# Fitting a minibinder to ribosomal protein eL18

This site on the archaeal large ribosomal subunit protein eL18 posed a problem of mixed chemistry. Nonpolar side chains offered surface to bury, but among them lay acids, bases and backbone groups that needed water or a polar partner. A 63-residue minibinder faced this surface with its second and third helices.

Target sequence: MQMQNPVLVECIEMLKRAAKEHDAPIWSRVAELLARPRSRRAEVNVSKIARYSSSSKSSRSSNTNTSSMIIVPGKVLGSGSIEYPVTVAAFSFSNTAVKKILNAKGKVLSIDELVRMNPKGTGVRIIV

Starting binder: SRADEIFEMLEEELKSNGGNYIIVLRKLSRMSDLSPEMRSEIYERISKAFMKYIDEEDDDDDQ

Structure prediction before any mutation:
Amino acid sequence: MQMQNPVLVECIEMLKRAAKEHDAPIWSRVAELLARPRSRRAEVNVSKIARYSSSSKSSRSSNTNTSSMIIVPGKVLGSGSIEYPVTVAAFSFSNTAVKKILNAKGKVLSIDELVRMNPKGTGVRIIV
Amino acid sequence: SRADEIFEMLEEELKSNGGNYIIVLRKLSRMSDLSPEMRSEIYERISKAFMKYIDEEDDDDDQ
């Protein structure tokens, strides 16, 4: 099956360009993960995001120079709970996921917005 | 104002697409020539509009 989602293709191409332009291999890796067939693309619940953000080395501090920036190369789903402010970028989100992230005082971003505000990808973690 | 016009267009998109937040954010990210301040303002307004939209879906209704 050929996947021809023009929004997805544009996102993948933008990531490849950003990886080269900013010397940031993380965006190339995100592009590879997004290019997978839909059945193999990431689907991640907010509970998994919460576990990774709370168990990281930055969990020692919420002073936010380590504010967790998470990218999911796929879809974020709303199962479970998230009670910490986390900035999450993904290709798509369920409405429940967006609501829970915003209720926790986090941010929801498109992938291209995350790249704009953090071109080098410093501190960004990929969760699949 | 330009920020008001952009926000109103994006809010209408949000309501017409059933609250699909990421589509609206993607439209915002594609707009060039916005200052960082204007982008932040519109983002915050869209986030508030989303939460209001979702809350209105909740509970006028116990039937």

All structures and shifts in binding described here came from computation, not experiment. Every edit was made to the binder, and each mutant was compared with the parent sequence, the best design up to that point.

## G19N, Y43V and M51W

The first mutant, with G19N, Y43V and M51W, was expected to hurt binding badly. In helix 3, Y43 had hydrogen-bonded to the backbone of target V108 and touched L109, while M51 lay against target K99 and L102. Loop residue G19 had only grazed target N95. The mutant could not be placed reliably on the target, so its contacts offered no explanation.

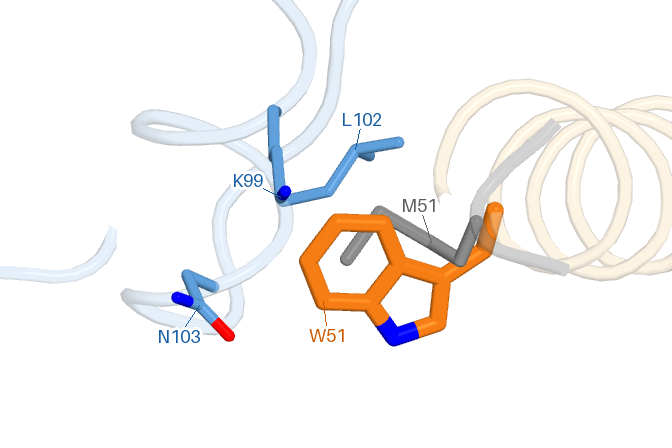
M51W near target K99, L102 and N103, with the old side chain gray, the new one orange and target residues blue. Only one of the repeated predictions is pictured each time, with dashes for its possible hydrogen bonds; the text follows the consensus of the predictions, so the two can differ.

## F50Y and D58W

Combining F50Y with D58W was expected to hurt. F50 had rested against target N95, V98, K99 and L102. Tyrosine hydrogen-bonded to N95 and kept V98 but let go of the other two. Tryptophan could not replace D58's salt bridge to K99, so both edits withdrew from that lysine, a plausible cost.

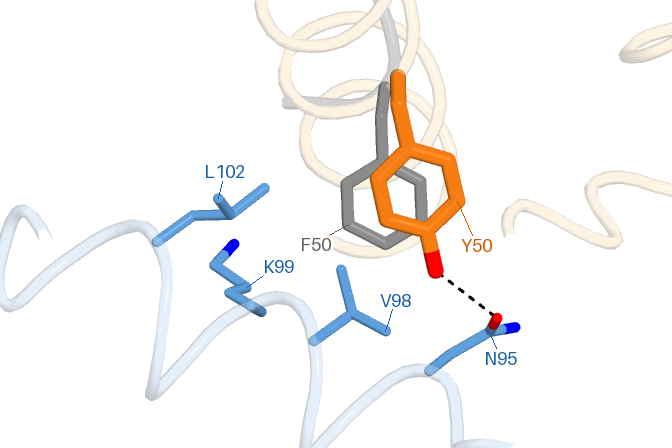
F50Y beside target N95, V98, K99 and L102.

## N20D, S29A and M51L

Together, N20D, S29A and M51L were expected to make little difference. In helix 2, alanine traded S29's hydrogen bond to target D112 for packing against D112 and E113. L51 covered target K99 and L102 as methionine had, and loop position 20 lost only a faint touch on target N95. The starting design remained the parent sequence.

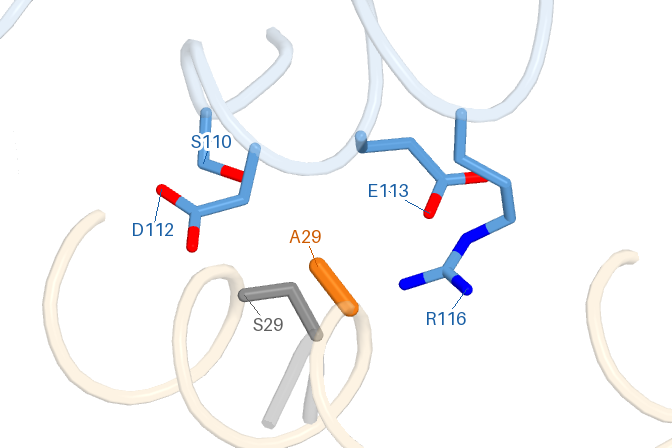
S29A beside target S110, D112, E113 and R116.

## Y21L and E37A

Y21L with E37A was expected to help greatly, and this mutant became the parent sequence. In helix 2, Y21 had pressed against target V98 and V108, whereas leucine only brushed V98 and L102. Position 37 made no lasting contact either way. Binder S29 shifted from target D112 to E113, and R39 settled against target R116. The smaller side chain may have let the helices seat differently, though the contacts did not clearly explain the gain.

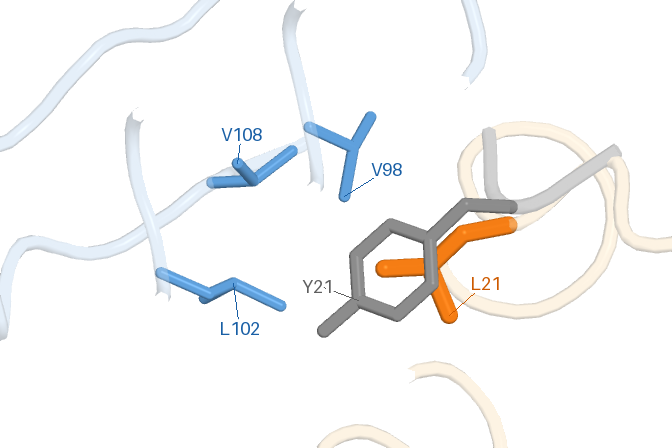
Y21L among target V98, L102 and V108.

## S29A, S47A and D58E

The mutant carrying S29A, S47A and D58E was expected to hurt. A29 added contacts with target D112 and R116, position 47 still skimmed target L102, and neither acid at 58 held a steady partner. Elsewhere, binder R26 gained a salt bridge to D112, but hydrogen bonds from G18 to target N95 and from R26 to target F91 disappeared, as did F50's contact with L102. These indirect losses may have outweighed the gains.

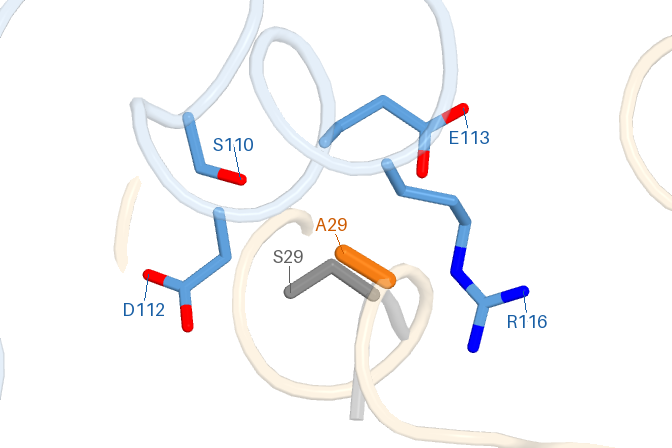
S29A with target S110, D112, E113 and R116.

## S29T, M31I and Y43L

S29T, M31I and Y43L were expected to hurt severely. T29 gained hydrogen bonds to target S110 and E113, and I31 just reached target R116. However, leucine at 43 exchanged tyrosine's contact with target K107 and bond to the V108 backbone for packing on L109. Binder R30 also lost its salt bridge to target D112, and G18 and I54 lost their holds on N95. New hydrogen bonds at one position evidently did not guarantee a better interface.

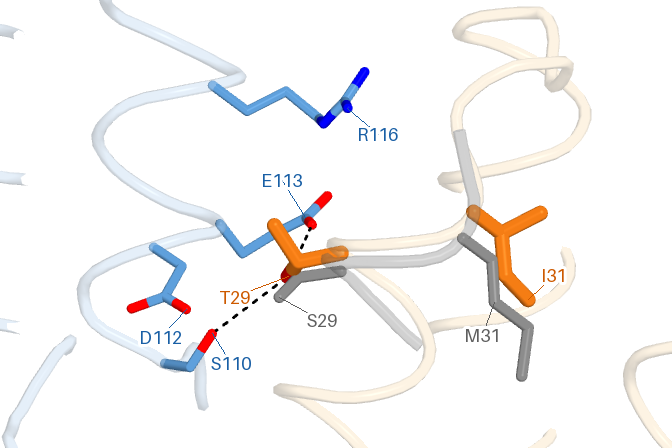
S29T and M31I near target S110, D112, E113 and R116.

## S29A and S47A

S29A and S47A, this time without D58E, were expected to hurt. A29 again met target D112, E113 and R116, A47 hardly reached L102, and binder G18 again lost its bond to target N95. D58E was therefore not needed for a setback, although the two alanines' effects could not be separated.

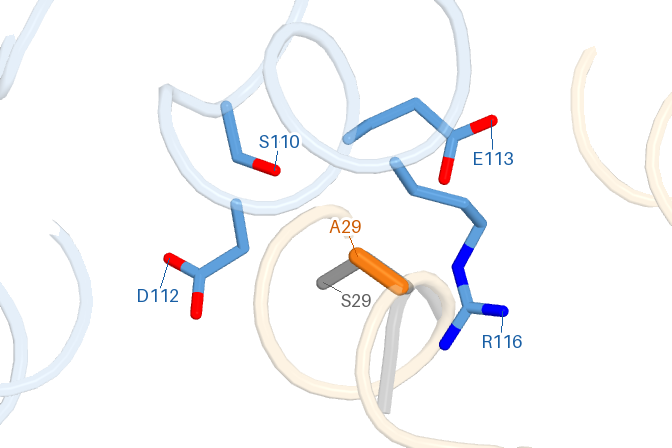
S29A facing target S110, D112, E113 and R116.

## S29A, P36E and M51L

A mutant with S29A, P36E and M51L was expected to help, and all three edits entered the parent sequence. Near the start of helix 3, proline had no steady partner, but glutamate formed a salt bridge with target R116. A29 packed against target D112 as well as E113, and L51 preserved methionine's contacts. The new charge pair was a plausible contributor, though it was not tested alone.

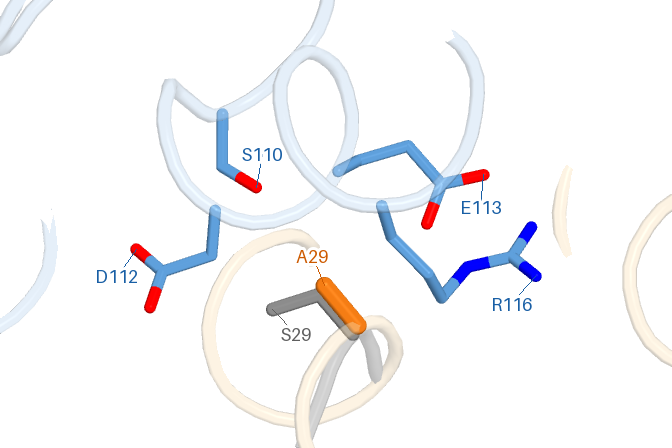
S29A alongside target S110, D112, E113 and R116.

## R26Y and E36Y

Introducing R26Y and E36Y was expected to hurt. R26 had touched target V7 and hydrogen-bonded to the F91 backbone. Tyrosine spread across V7, F91, S110 and D112 and bonded to the backbones of A90 and I111. Meanwhile, Y36 gave up the salt bridge to target R116, and A29 lost its packing on the target's acids. Removing a positive charge near D112 may have cost more than the ring supplied.

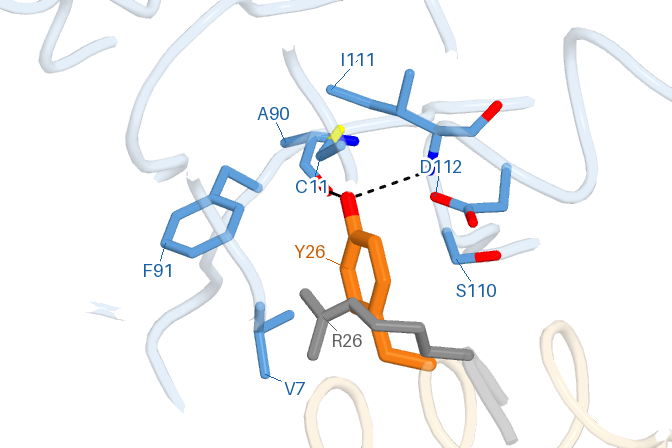
R26Y among target V7, A90, F91, S110, I111 and D112.

## G18E and E36K

G18E and E36K were expected to neither help nor hurt, and were not kept. Loop residue 18 went from grazing target N95 to bonding with it through the backbone, while lysine at 36 abandoned target R116. Either that salt bridge was dispensable, or gains such as binder L21's packing on target V98 offset its loss.

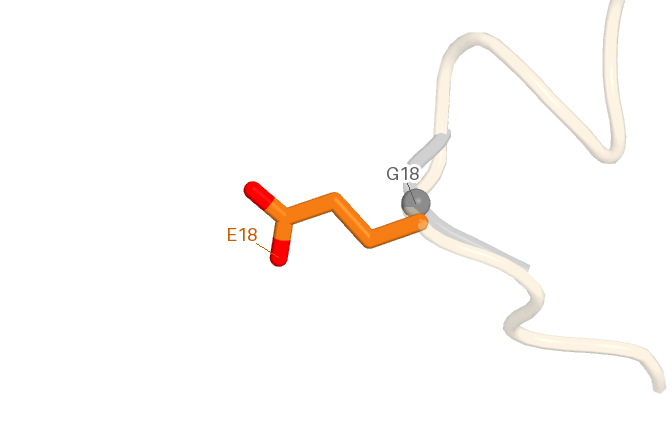
G18E, with no target residue close enough to be drawn.

## E12R and I22V

The pair E12R and I22V was expected to help and joined the parent sequence. Position 12, in helix 1, had no steady target contact with either charge. Valine at 22 kept isoleucine's contacts with target F93 and S110, and neighboring L21 now packed against target V98. Trimming one carbon may have allowed a closer fit, but an effect of the charge reversal could not be excluded.

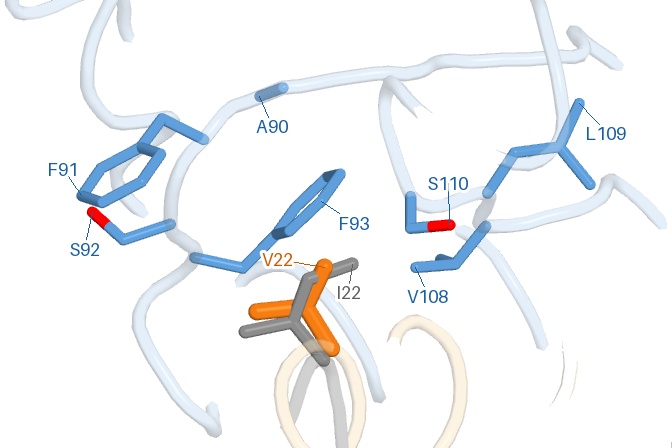
I22V near target F93, S110 and neighboring residues.

## L25V and A29W

L25V plus A29W was expected to hurt considerably. Shortening residue 25 moved its contact from target V108 to L109, while tryptophan extended alanine's reach from D112 and E113 to R116. Binder E36 and R39 both lost R116, and D58 lost its salt bridge to target K99. The large ring may have displaced its neighbors from this charged patch.

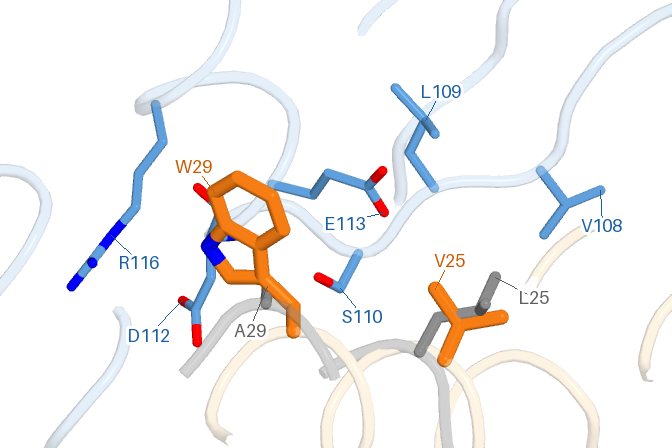
A29W and L25V against target V108, L109, D112, E113 and R116.

## R30I, Y43F and I54Y

With R30I, Y43F and I54Y, the edits were expected to hurt sharply. R30 had formed salt bridges with target E10 and D112, which isoleucine could not do, and F43 lacked the hydroxyl to bond with target V108. The binder took a different pose: F43 landed on target S94 and N95, and residue 54 moved from N95 to P6 and V7. The lost polar contacts may have helped fix its orientation.

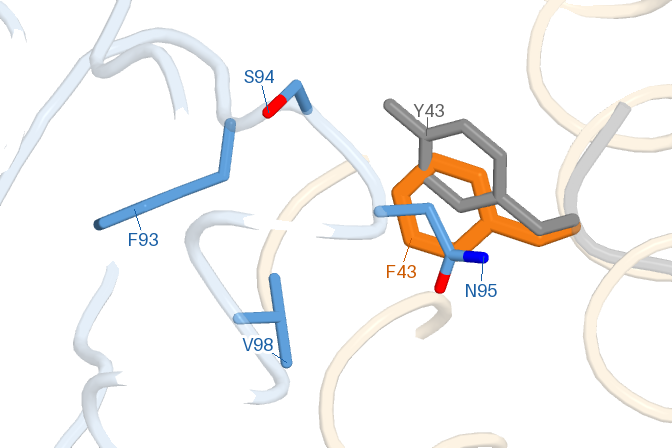
Y43F near target F93, S94, N95 and V98, with the old binder laid onto the new pose.

## V24I, D59A and D60A

V24I, D59A and D60A were expected to leave binding about the same, and the parent sequence stayed. Neither position 24 in helix 2 nor the two positions near the C-terminus held a steady target contact before or after, which fitted the neutral result.

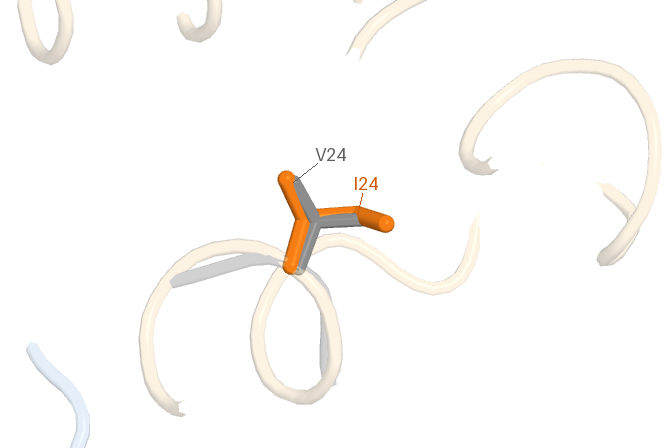
V24I, with no target residue near enough to be drawn.

## E8R and D58E

Little change was expected from E8R with D58E, and neither was retained. Position 8 in helix 1 remained without a target partner. At 58, the longer glutamate preserved aspartate's salt bridge to target K99, suggesting that either acid could serve.

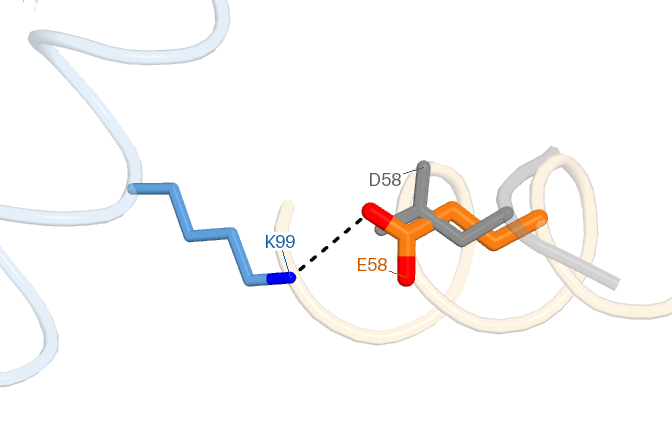
D58E beside target K99.

## G19D, L21V and I54Y

G19D, L21V and I54Y were expected to hurt heavily. D19 lost glycine's light touch on target N95, and Y54 only skimmed N95 and K99 where isoleucine had packed against N95. V21 still reached target V98. Binder R26 also lost its salt bridge to target D112, and F50 left L102. Replacing a flexible loop glycine or enlarging residue 54 may have disturbed the fit.

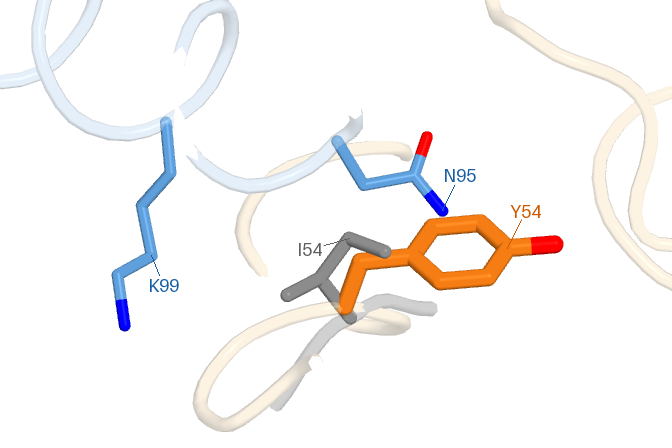
I54Y near target N95 and K99.

## The final design and what eL18 asked of it

The best design carried E12R, Y21L, I22V, S29A, P36E, E37A and M51L. It had a confidently modelled interface and was predicted to bind far better than the start.

Final binder: SRADEIFEMLERELKSNGGNLVIVLRKLARMSDLSEAMRSEIYERISKAFLKYIDEEDDDDDQ

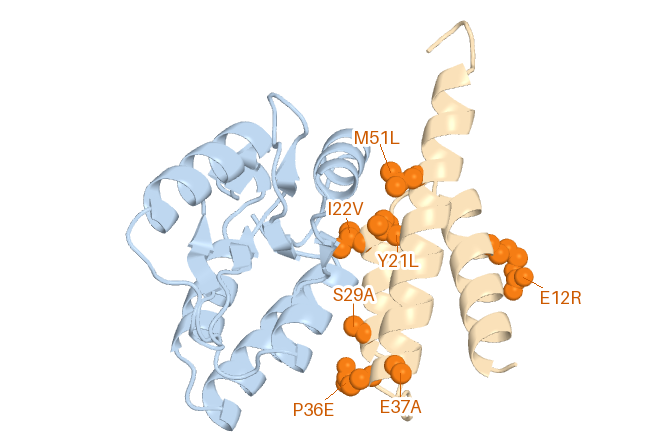
The final complex, with the target pale blue, the binder pale orange and side chains that differ from the start as orange spheres.

The predictions favored modest aliphatic side chains along helix 2: L21 on target V98, V22 on F93 and S110, L25 on V108, and a small A29 against D112 and E113. On helix 3, they favored F50, L51 and I54 over the target's helix bearing N95, V98, K99 and L102, with Y43 bonding to the V108 backbone.

Around this packing, the favored charges were largely complementary: binder R26 and R30 for target D112, R30 also for E10, and the acids at 55 and 58 for K99. Binder E36 paired with target R116, although that pairing appeared negotiable.

The predictions argued against replacing Y43 or G19, removing the arginines at 26 and 30, and placing large aromatics at 29, 51, 54 or 58. Because the edits always came in groups, these were cautions drawn from combinations, not verdicts on single residues.